# A minibinder against a clostridial nitroreductase domain

A surface that mixes charged side chains with nonpolar ones poses a chemical problem: a binder has to cover the nonpolar parts without stranding charges away from water or a partner. The site considered here, on a nitroreductase domain-containing protein from Clostridia, is such a surface.

Target sequence: MDFFETVSKRGSYRREFVNEIIPQEDLEQIIMAGIKAPSGYNHQTTSFIVITNKEFMKKLATIIDTPAMQTASAMIIPLSEYWQAENGLSFEIEDYASATENVMLAITAKGYAGVWIDGQIKLCDAGERIAAVLNIPEGKHIRAIIPMGKPMHEVTQREKKPLQERVTFIS

Starting binder, 85 residues: GIEELKAELAALEAKAQPVKDALREVSKMVWNLEIELDIPEGGPNSKAIEAEIQELHKVYAAYREEHKPLSRQIKKVERQIKALQ

Folding the sequences together gives this model.
């Protein structure tokens, strides 16, 4: 898929997925896209858990109970860790967001769909409960959960403000 | 003792559970409204749906404020139990 076509087709897919197995090769290529994202001082503070185990996915779907979670063929969980440079700068959140957007684009480019669920991780105790299910080590932070698969329905992108409202050219 | 702390924890968790259930239900309502915003053919009142989502965020915030003191007490009792083990 062309890169600009991928950007245009990427959307937050909150509905049901087809019950199909995702090839391991596709999952590895999707994660490699996230791994290749830039990071502050190239410190690479983002890592991933990829879940295809049905029992784990069922457990996580009881914590975040949505159609996408209930029917996911795989779940991708970006983890971050805190790191601060000698000059006092840290980029944990920026690193994670950069890596995760590459993953979302790669999901789309492979003909899959997904949704970046970070709100429900930040609210209530969902992040803590997921961390307990997955035995996440201290010092690693769950940032989001991304249920994914072959979409059962059309994937849409919400309307964006016009280009002219969001850019200034200085020529 | 540890048995008294375990009983206190169970009572606090039972008190917190309906609030946590309410938070989960509000989150589901928001999710379903977000789906309506995503349907290409069917979103004739997107501003009304967005306004309903904002009202549900206020409902969520109210339940979250109710949950905060319970969550704090639960974590305190959990630390006390761990310190005795």
């Amino acid at each position: 898929m062309d890169f600009f076509e991928t950007v245009s087709k990427r959307g937050s897919y909150r509905r049901e997925f087809v019950n199909e197995i995702i090839p391991q090769e596709d999952l590895e290529q999707i994660i490699m896209a996230g791994i290749k994202a830039p990071s502050g001082y190239n410190h690479q503070t983002t890592s991933f858990i990829v879940i295809t185990n049905k029992e784990f996915m069922k457990k996580l779907a009881t914590i975040i109970d949505t159609p996408a979670m209930q029917t996911a063929s795989a779940m991708i969980i970006p983890l971050s860790e805190y790191w601060q440079a000698e000059n006092g700068l840290s980029f944990e959140i920026e690193d994670y967001a950069s890596a995760t957007e590459n993953v979302m684009l790669a999901i789309t480019a492979k003909g899959y769909a997904g949704v970046w669920i970070d709100g429900q991780i930040k609210l209530c105790d969902a992040g803590e409960r997921i961390a307990a299910v997955l035995n996440i080590p201290e010092g690693k932070h769950i940032r989001a959960i991304i249920p994914m698969g072959k979409p059962m329905h059309e994937v849409t992108q919400r309307e964006k403000k016009p280009l002219q409202e969001r850019v200034t050219f200085i020529s | 003792g540890i048995e008294e702390l375990k009983a206190e924890l169970a009572a606090l968790e039972a008190k917190a559970q309906p609030v946590k259930d309410a938070l989960r239900e509000v989150s589901k309502m928001v999710w379903n409204l977000e789906i309506e915003l995503d349907i290409p053919e069917g979103g004739p009142n997107s501003k009304a749906i967005e306004a309903e989502i904002q009202e549900l965020h206020k409902v969520y915030a109210a339940y979250r404020e109710e949950h905060k003191p319970l969550s704090r007490q639960i974590k305190k009792v959990e630390r006390q139990i761990k310190a005795l083990q």

Nothing here is measured; every structure and outcome is a computed prediction. Each trial makes replacements in the incumbent, the best design so far, and is compared with it. Residues belong to the binder unless identified as the target's.

Trial 1. With alanine in place of Glu34 and lysine in place of Leu37, predicted engagement with the target fades. Both original residues meet target Arg158 from the first helix, Glu34 through a salt bridge and Leu37 through packing. The variant cannot be placed reliably, but removing an acid and adding a positive charge beside an arginine is a plausible cause.

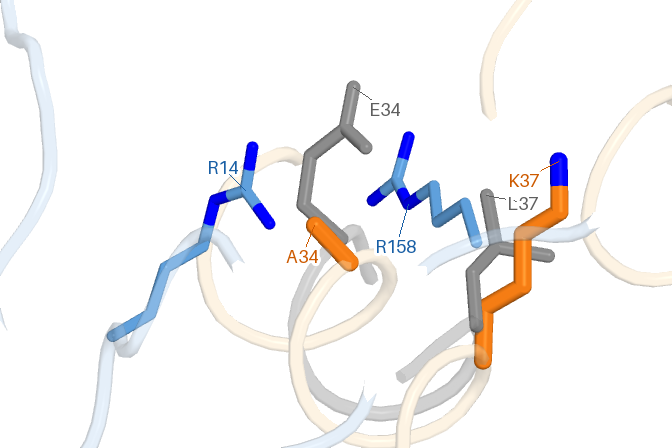
Alanine in place of Glu34 and lysine in place of Leu37 near target Arg14 and Arg158, with old side chains gray, new ones orange and target residues blue. Only one of the repeated predictions is pictured each time, with dashes for its possible hydrogen bonds; a bond that most other predictions lack is treated as absent in the text.

Trial 2. Relative to the incumbent, a variant with asparagine in place of Asp38 and isoleucine in place of Tyr60 is predicted to bind about the same. Asn38 gives up salt bridges to target Arg14 and Arg158, but rests against the latter and keeps the backbone hydrogen bond to target Thr156. On the second helix, Ile60 only grazes target Leu123, where tyrosine packs. New contacts from Lys20, Leu23 and His67 to target Cys124 may offset these losses. Neither replacement is kept.

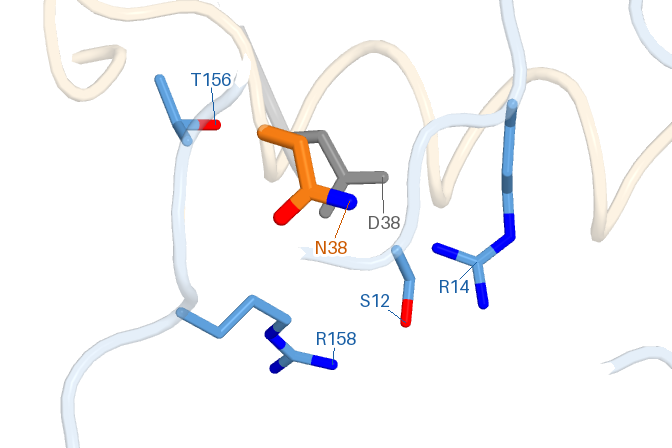
Asparagine in place of Asp38, with target Arg14, Thr156 and Arg158.

Trial 3. Against the target, leucine in place of Ile35 and serine in place of Asp38 are predicted to make for a worse binder. In the incumbent, Ile35 lies against target Arg14 and Arg15, one helical turn from the salt bridges of Asp38. With no dependable pose for the variant, either the altered branching or the missing charge could be responsible.

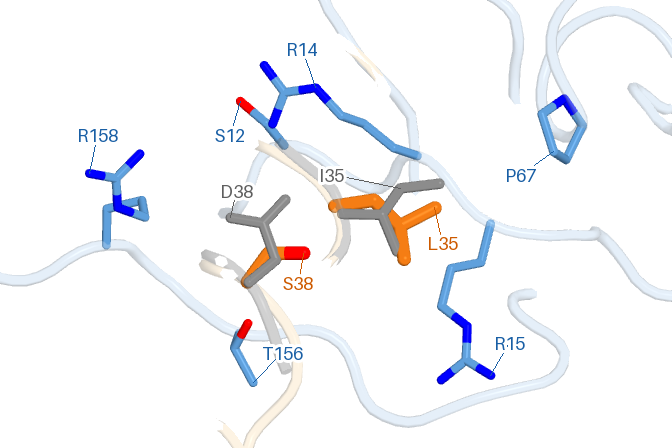
Leucine in place of Ile35 and serine in place of Asp38, with target Arg14, Arg15 and Arg158.

Trial 4. In terms of predicted binding, tryptophan in place of Ile35 with asparagine in place of Asp38 is a large step backward. The new contacts are uncertain. Because Asn38 is tolerated in trial 2, suspicion falls on the bulky indole crowding target Arg14 and Arg15, though this pairing does not isolate it.

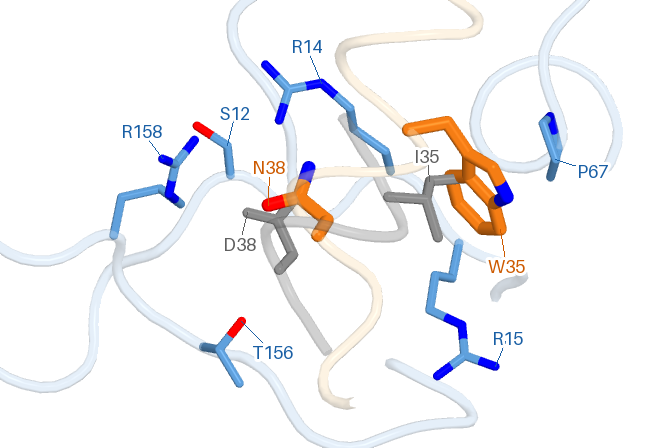
Tryptophan in place of Ile35 and asparagine in place of Asp38, with target Arg14, Arg15 and Arg158.

Trial 5. With glutamate in place of Ile35 and asparagine in place of Lys75, modelled binding falls short of the incumbent's. No clear pose emerges. An acid might seem to suit target Arg14 and Arg15, but arginine also has a hydrocarbon stem, which isoleucine may cover better. Losing the salt bridge from Lys75, on the second helix, to target Glu128 could also contribute.

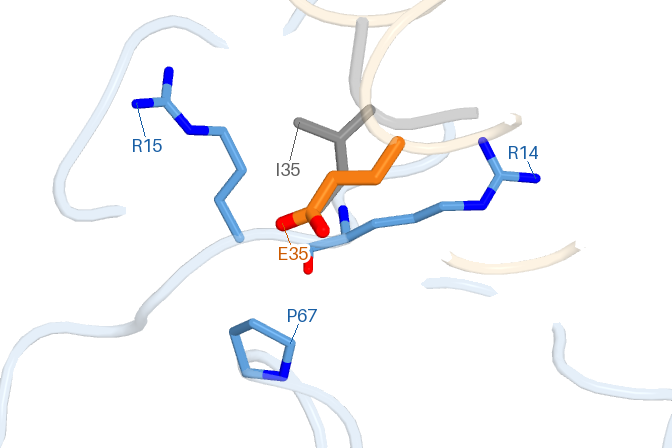
Glutamate in place of Ile35, with target Arg14, Arg15 and Pro67.

Trial 6. With threonine in place of Arg24 and leucine in place of Trp31, the binder is expected to underperform the incumbent. From the first helix, Trp31 nestles against target Arg14, Thr66, Val115 and Ile117 and hydrogen-bonds to that arginine's backbone. The variant's placement is unresolved, but losing the broad ring and its donor probably outweighs any relief of repulsion between Arg24 and target Arg129.

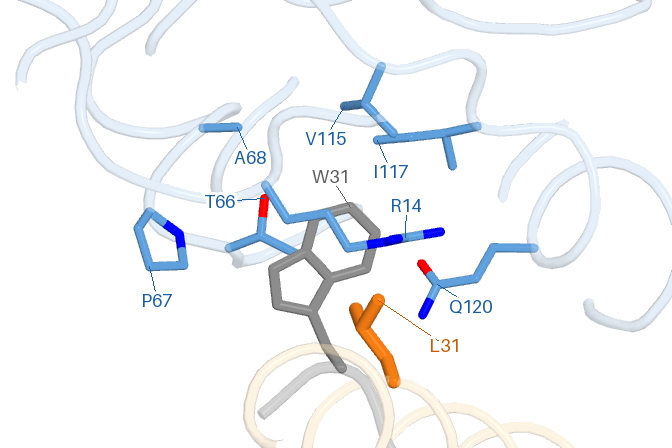
Leucine in place of Trp31, with target Arg14, Thr66, Val115 and Ile117.

Trial 7. With isoleucine in place of Lys20 and valine in place of Leu23, modelled engagement with the target intensifies greatly. On the first helix, position 20 trades a salt bridge with target Asp125 for packing against target Arg129. Val23 meets target Leu123 and Cys124, whereas leucine has no consistent contact. Arg24, Ser27 and His67 also gain contacts, suggesting that the pair lets the helices settle closer. Both replacements carry forward in the new incumbent.

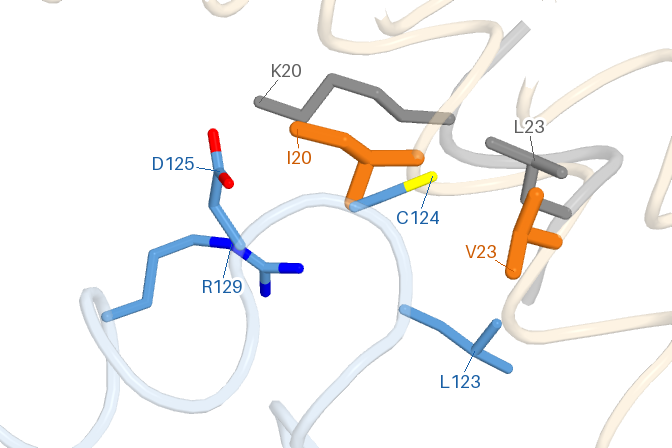
Isoleucine in place of Lys20 and valine in place of Leu23, with target Leu123, Cys124, Asp125 and Arg129.

Trial 8. Relative to the incumbent, a variant with aspartate in place of Ile35 and tryptophan in place of Tyr60 is predicted to bind worse. Position 35 still touches target Arg14 and Arg15, and position 60 still touches target Leu123, so the contacts do not explain the decline. The cost of partly burying an acid is one possibility.

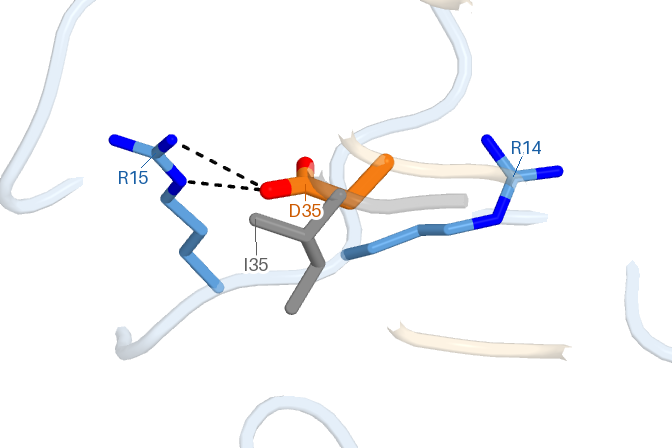
Aspartate in place of Ile35, with target Arg14 and Arg15.

Trial 9. Methionine in place of Val23 and arginine in place of Lys82 are predicted to make for a far worse binder. Met23 retains target Cys124 but loses target Leu123, and the packing of Ile20, Arg24 and His67 disappears, as though the longer side chain props the interface open. Near the end of the second helix, Arg82 also drops the lysine's salt bridge to target Glu138.

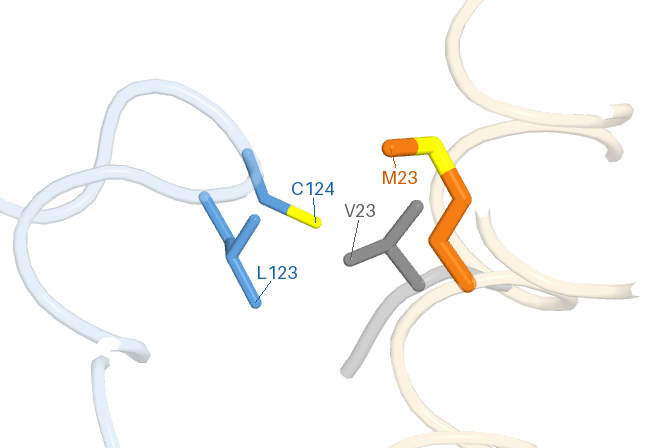
Methionine in place of Val23, with target Leu123 and Cys124.

Trial 10. In terms of computed binding, asparagine in place of Val23 with histidine in place of Arg24 is a step backward. His24 lies against target Asp65 as arginine does, but Asn23 loses target Leu123, and Ile20 parts from target Arg129. A polar amide is probably a poor substitute for valine's methyl groups beside a leucine.

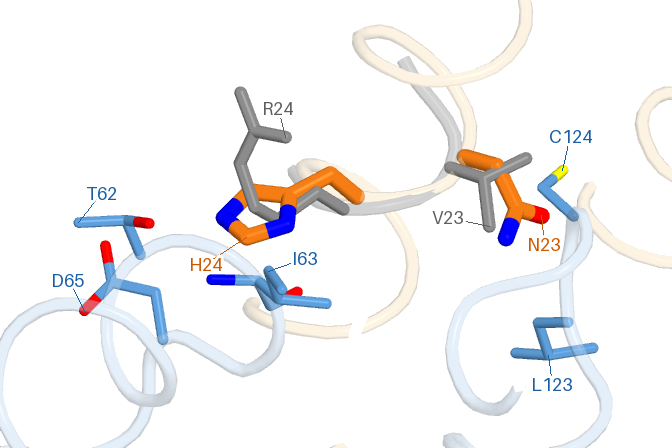
Asparagine in place of Val23 and histidine in place of Arg24, with target Asp65, Leu123 and Cys124.

Trial 11. With tyrosine in place of Lys28 and histidine in place of Pro40, predicted binding roughly parallels the incumbent's. Tyr28, on the first helix, still touches target Asp65 but forfeits the salt bridge. In the loop, His40 loses proline's contact with target Thr156, while Glu41 reaches target Arg158 and the backbone of target Glu159. That may compensate, despite bringing two acids together. The incumbent stays.

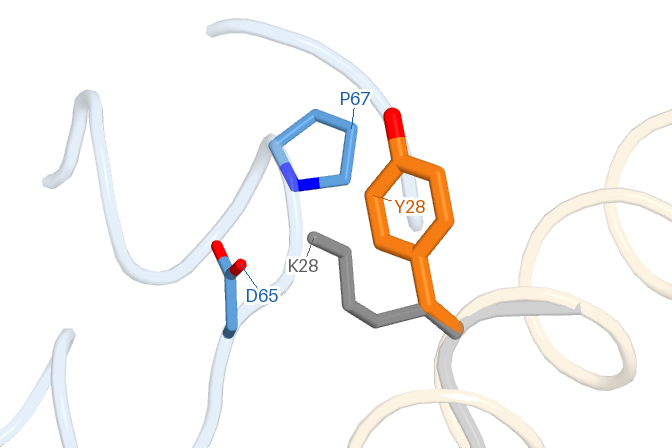
Tyrosine in place of Lys28, with target Asp65 and Pro67.

Trial 12. With tyrosine in place of both Val23 and Trp31, the binder is expected to underperform the incumbent by a wide margin. Tyr31 preserves the hydrogen bond to the backbone of target Arg14 but no longer reaches target Val115 and Ile117. Tyr23 keeps valine's partners, yet Ile20, Arg24 and Ser27 lose their packing. Excess bulk at one position and poorer nonpolar coverage at the other may both count.

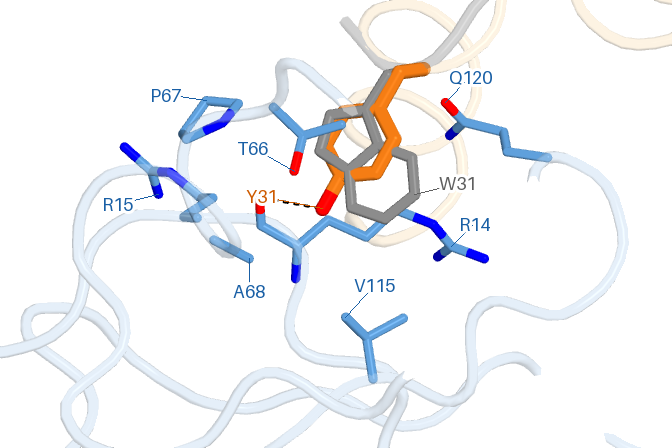
Tyrosine in place of Trp31, with target Arg14, Thr66, Pro67 and Val115.

Trial 13. With glutamine in place of Leu37 and histidine in place of Asp38, engagement with the target is expected to fade. Gln37 merely brushes target Arg158, where leucine packs. His38 touches that arginine but lacks both of aspartate's salt bridges and the backbone hydrogen bond to target Thr156. Glu34 gains a salt bridge to target Arg14 while losing its hydrogen bond to target Arg158, apparently too little compensation.

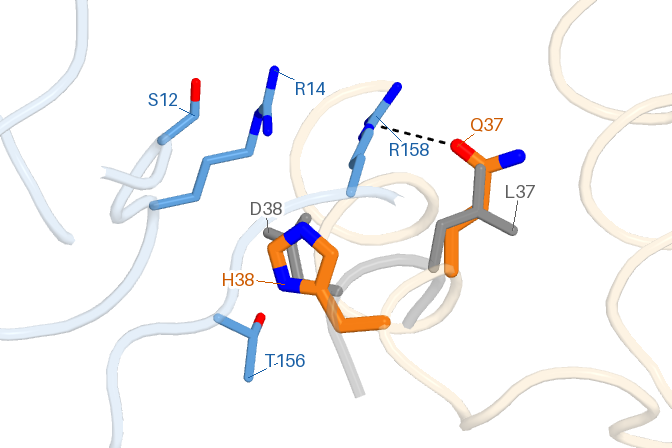
Glutamine in place of Leu37 and histidine in place of Asp38, with target Arg14, Thr156 and Arg158.

Trial 14. Relative to the incumbent, a variant with proline in place of Glu41 and aspartate in place of Arg64 is predicted to bind better. Glu41 has no stable partner, whereas Pro41 rests on target Thr156 and Gln157 and may stiffen the loop. Pro40 loses its contact as Ile39 gains one with target Arg15. On the second helix, Arg64 only skims target Lys122 and Leu123; Asp64 packs against that leucine and hydrogen-bonds to the backbone of target Cys124. Either replacement could drive the gain, and both carry forward.

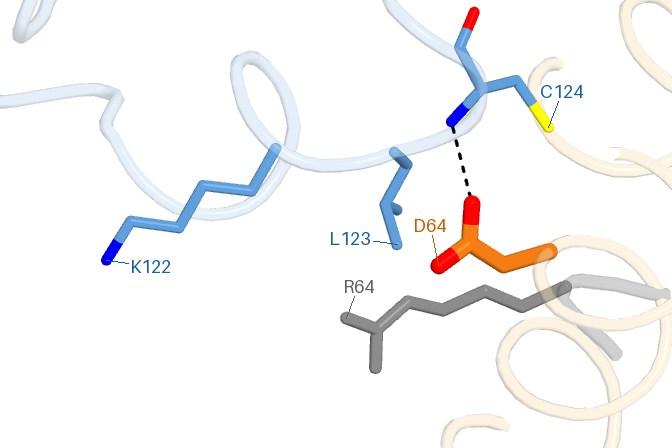
Aspartate in place of Arg64, with target Lys122, Leu123 and Cys124.

Trial 15. Tyrosine in place of both Lys28 and Ser71 is predicted to make for a worse binder. Tyr28 loses the salt bridge to target Asp65 and scarcely reaches it. On the second helix, Tyr71 exchanges serine's hydrogen bond to target Asp125 for packing against target Asp125 and Glu128, and Lys75 loses its salt bridges to both. Since Tyr28 is tolerated in trial 11, the ring at 71 is the likelier cause.

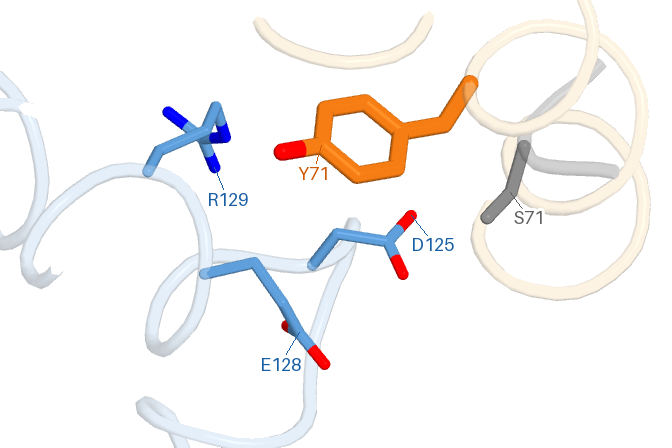
Tyrosine in place of Ser71, with target Asp125, Glu128 and Arg129.

The best design is that of trial 14, which has a confidently modelled interface and is predicted to bind far better than the start. It carries isoleucine in place of Lys20, valine in place of Leu23, proline in place of Glu41 and aspartate in place of Arg64.

Final sequence: GIEELKAELAALEAKAQPVIDAVREVSKMVWNLEIELDIPPGGPNSKAIEAEIQELHKVYAAYDEEHKPLSRQIKKVERQIKALQ

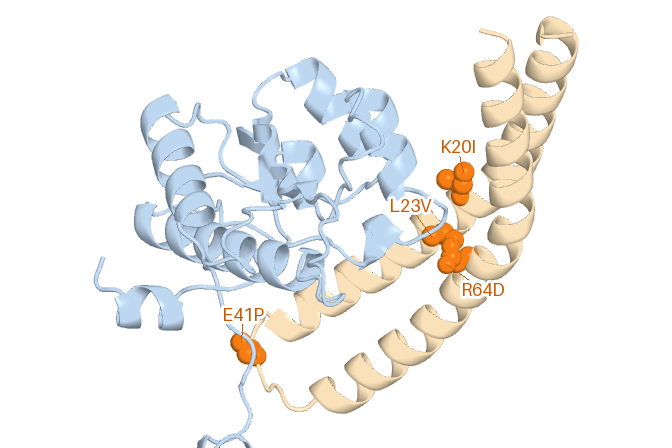
The final complex, with the target pale blue, the binder pale orange and side chains that differ from the start as orange spheres.

Because replacements come in pairs, preferences at single positions are inferences. Along the first helix, the predictions favor a small nonpolar valine at 23 against target Leu123 and Cys124, tryptophan at 31 reaching target Val115 and Ile117, and isoleucine at 35 against target Arg14 and Arg15. Ile20 accompanies Val23, though its own contact is not evident in the final interface. Glu34, Leu37 and Asp38 surround target Arg158 with charge and packing. Beyond that helix, the predictions favor Pro41 together with Asp64, and a small hydrogen-bonding residue at 71 that leaves Lys75 free to pair with target Asp125 and Glu128.

Positions 28, 40 and 60 appear more forgiving, and 38 can accept asparagine in at least one pairing. The predictions favor avoiding long, bulky or polar side chains at 23, smaller ones at 31, acids or altered shapes at 35, a large ring at 71, and the simultaneous loss of charge and packing around target Arg158.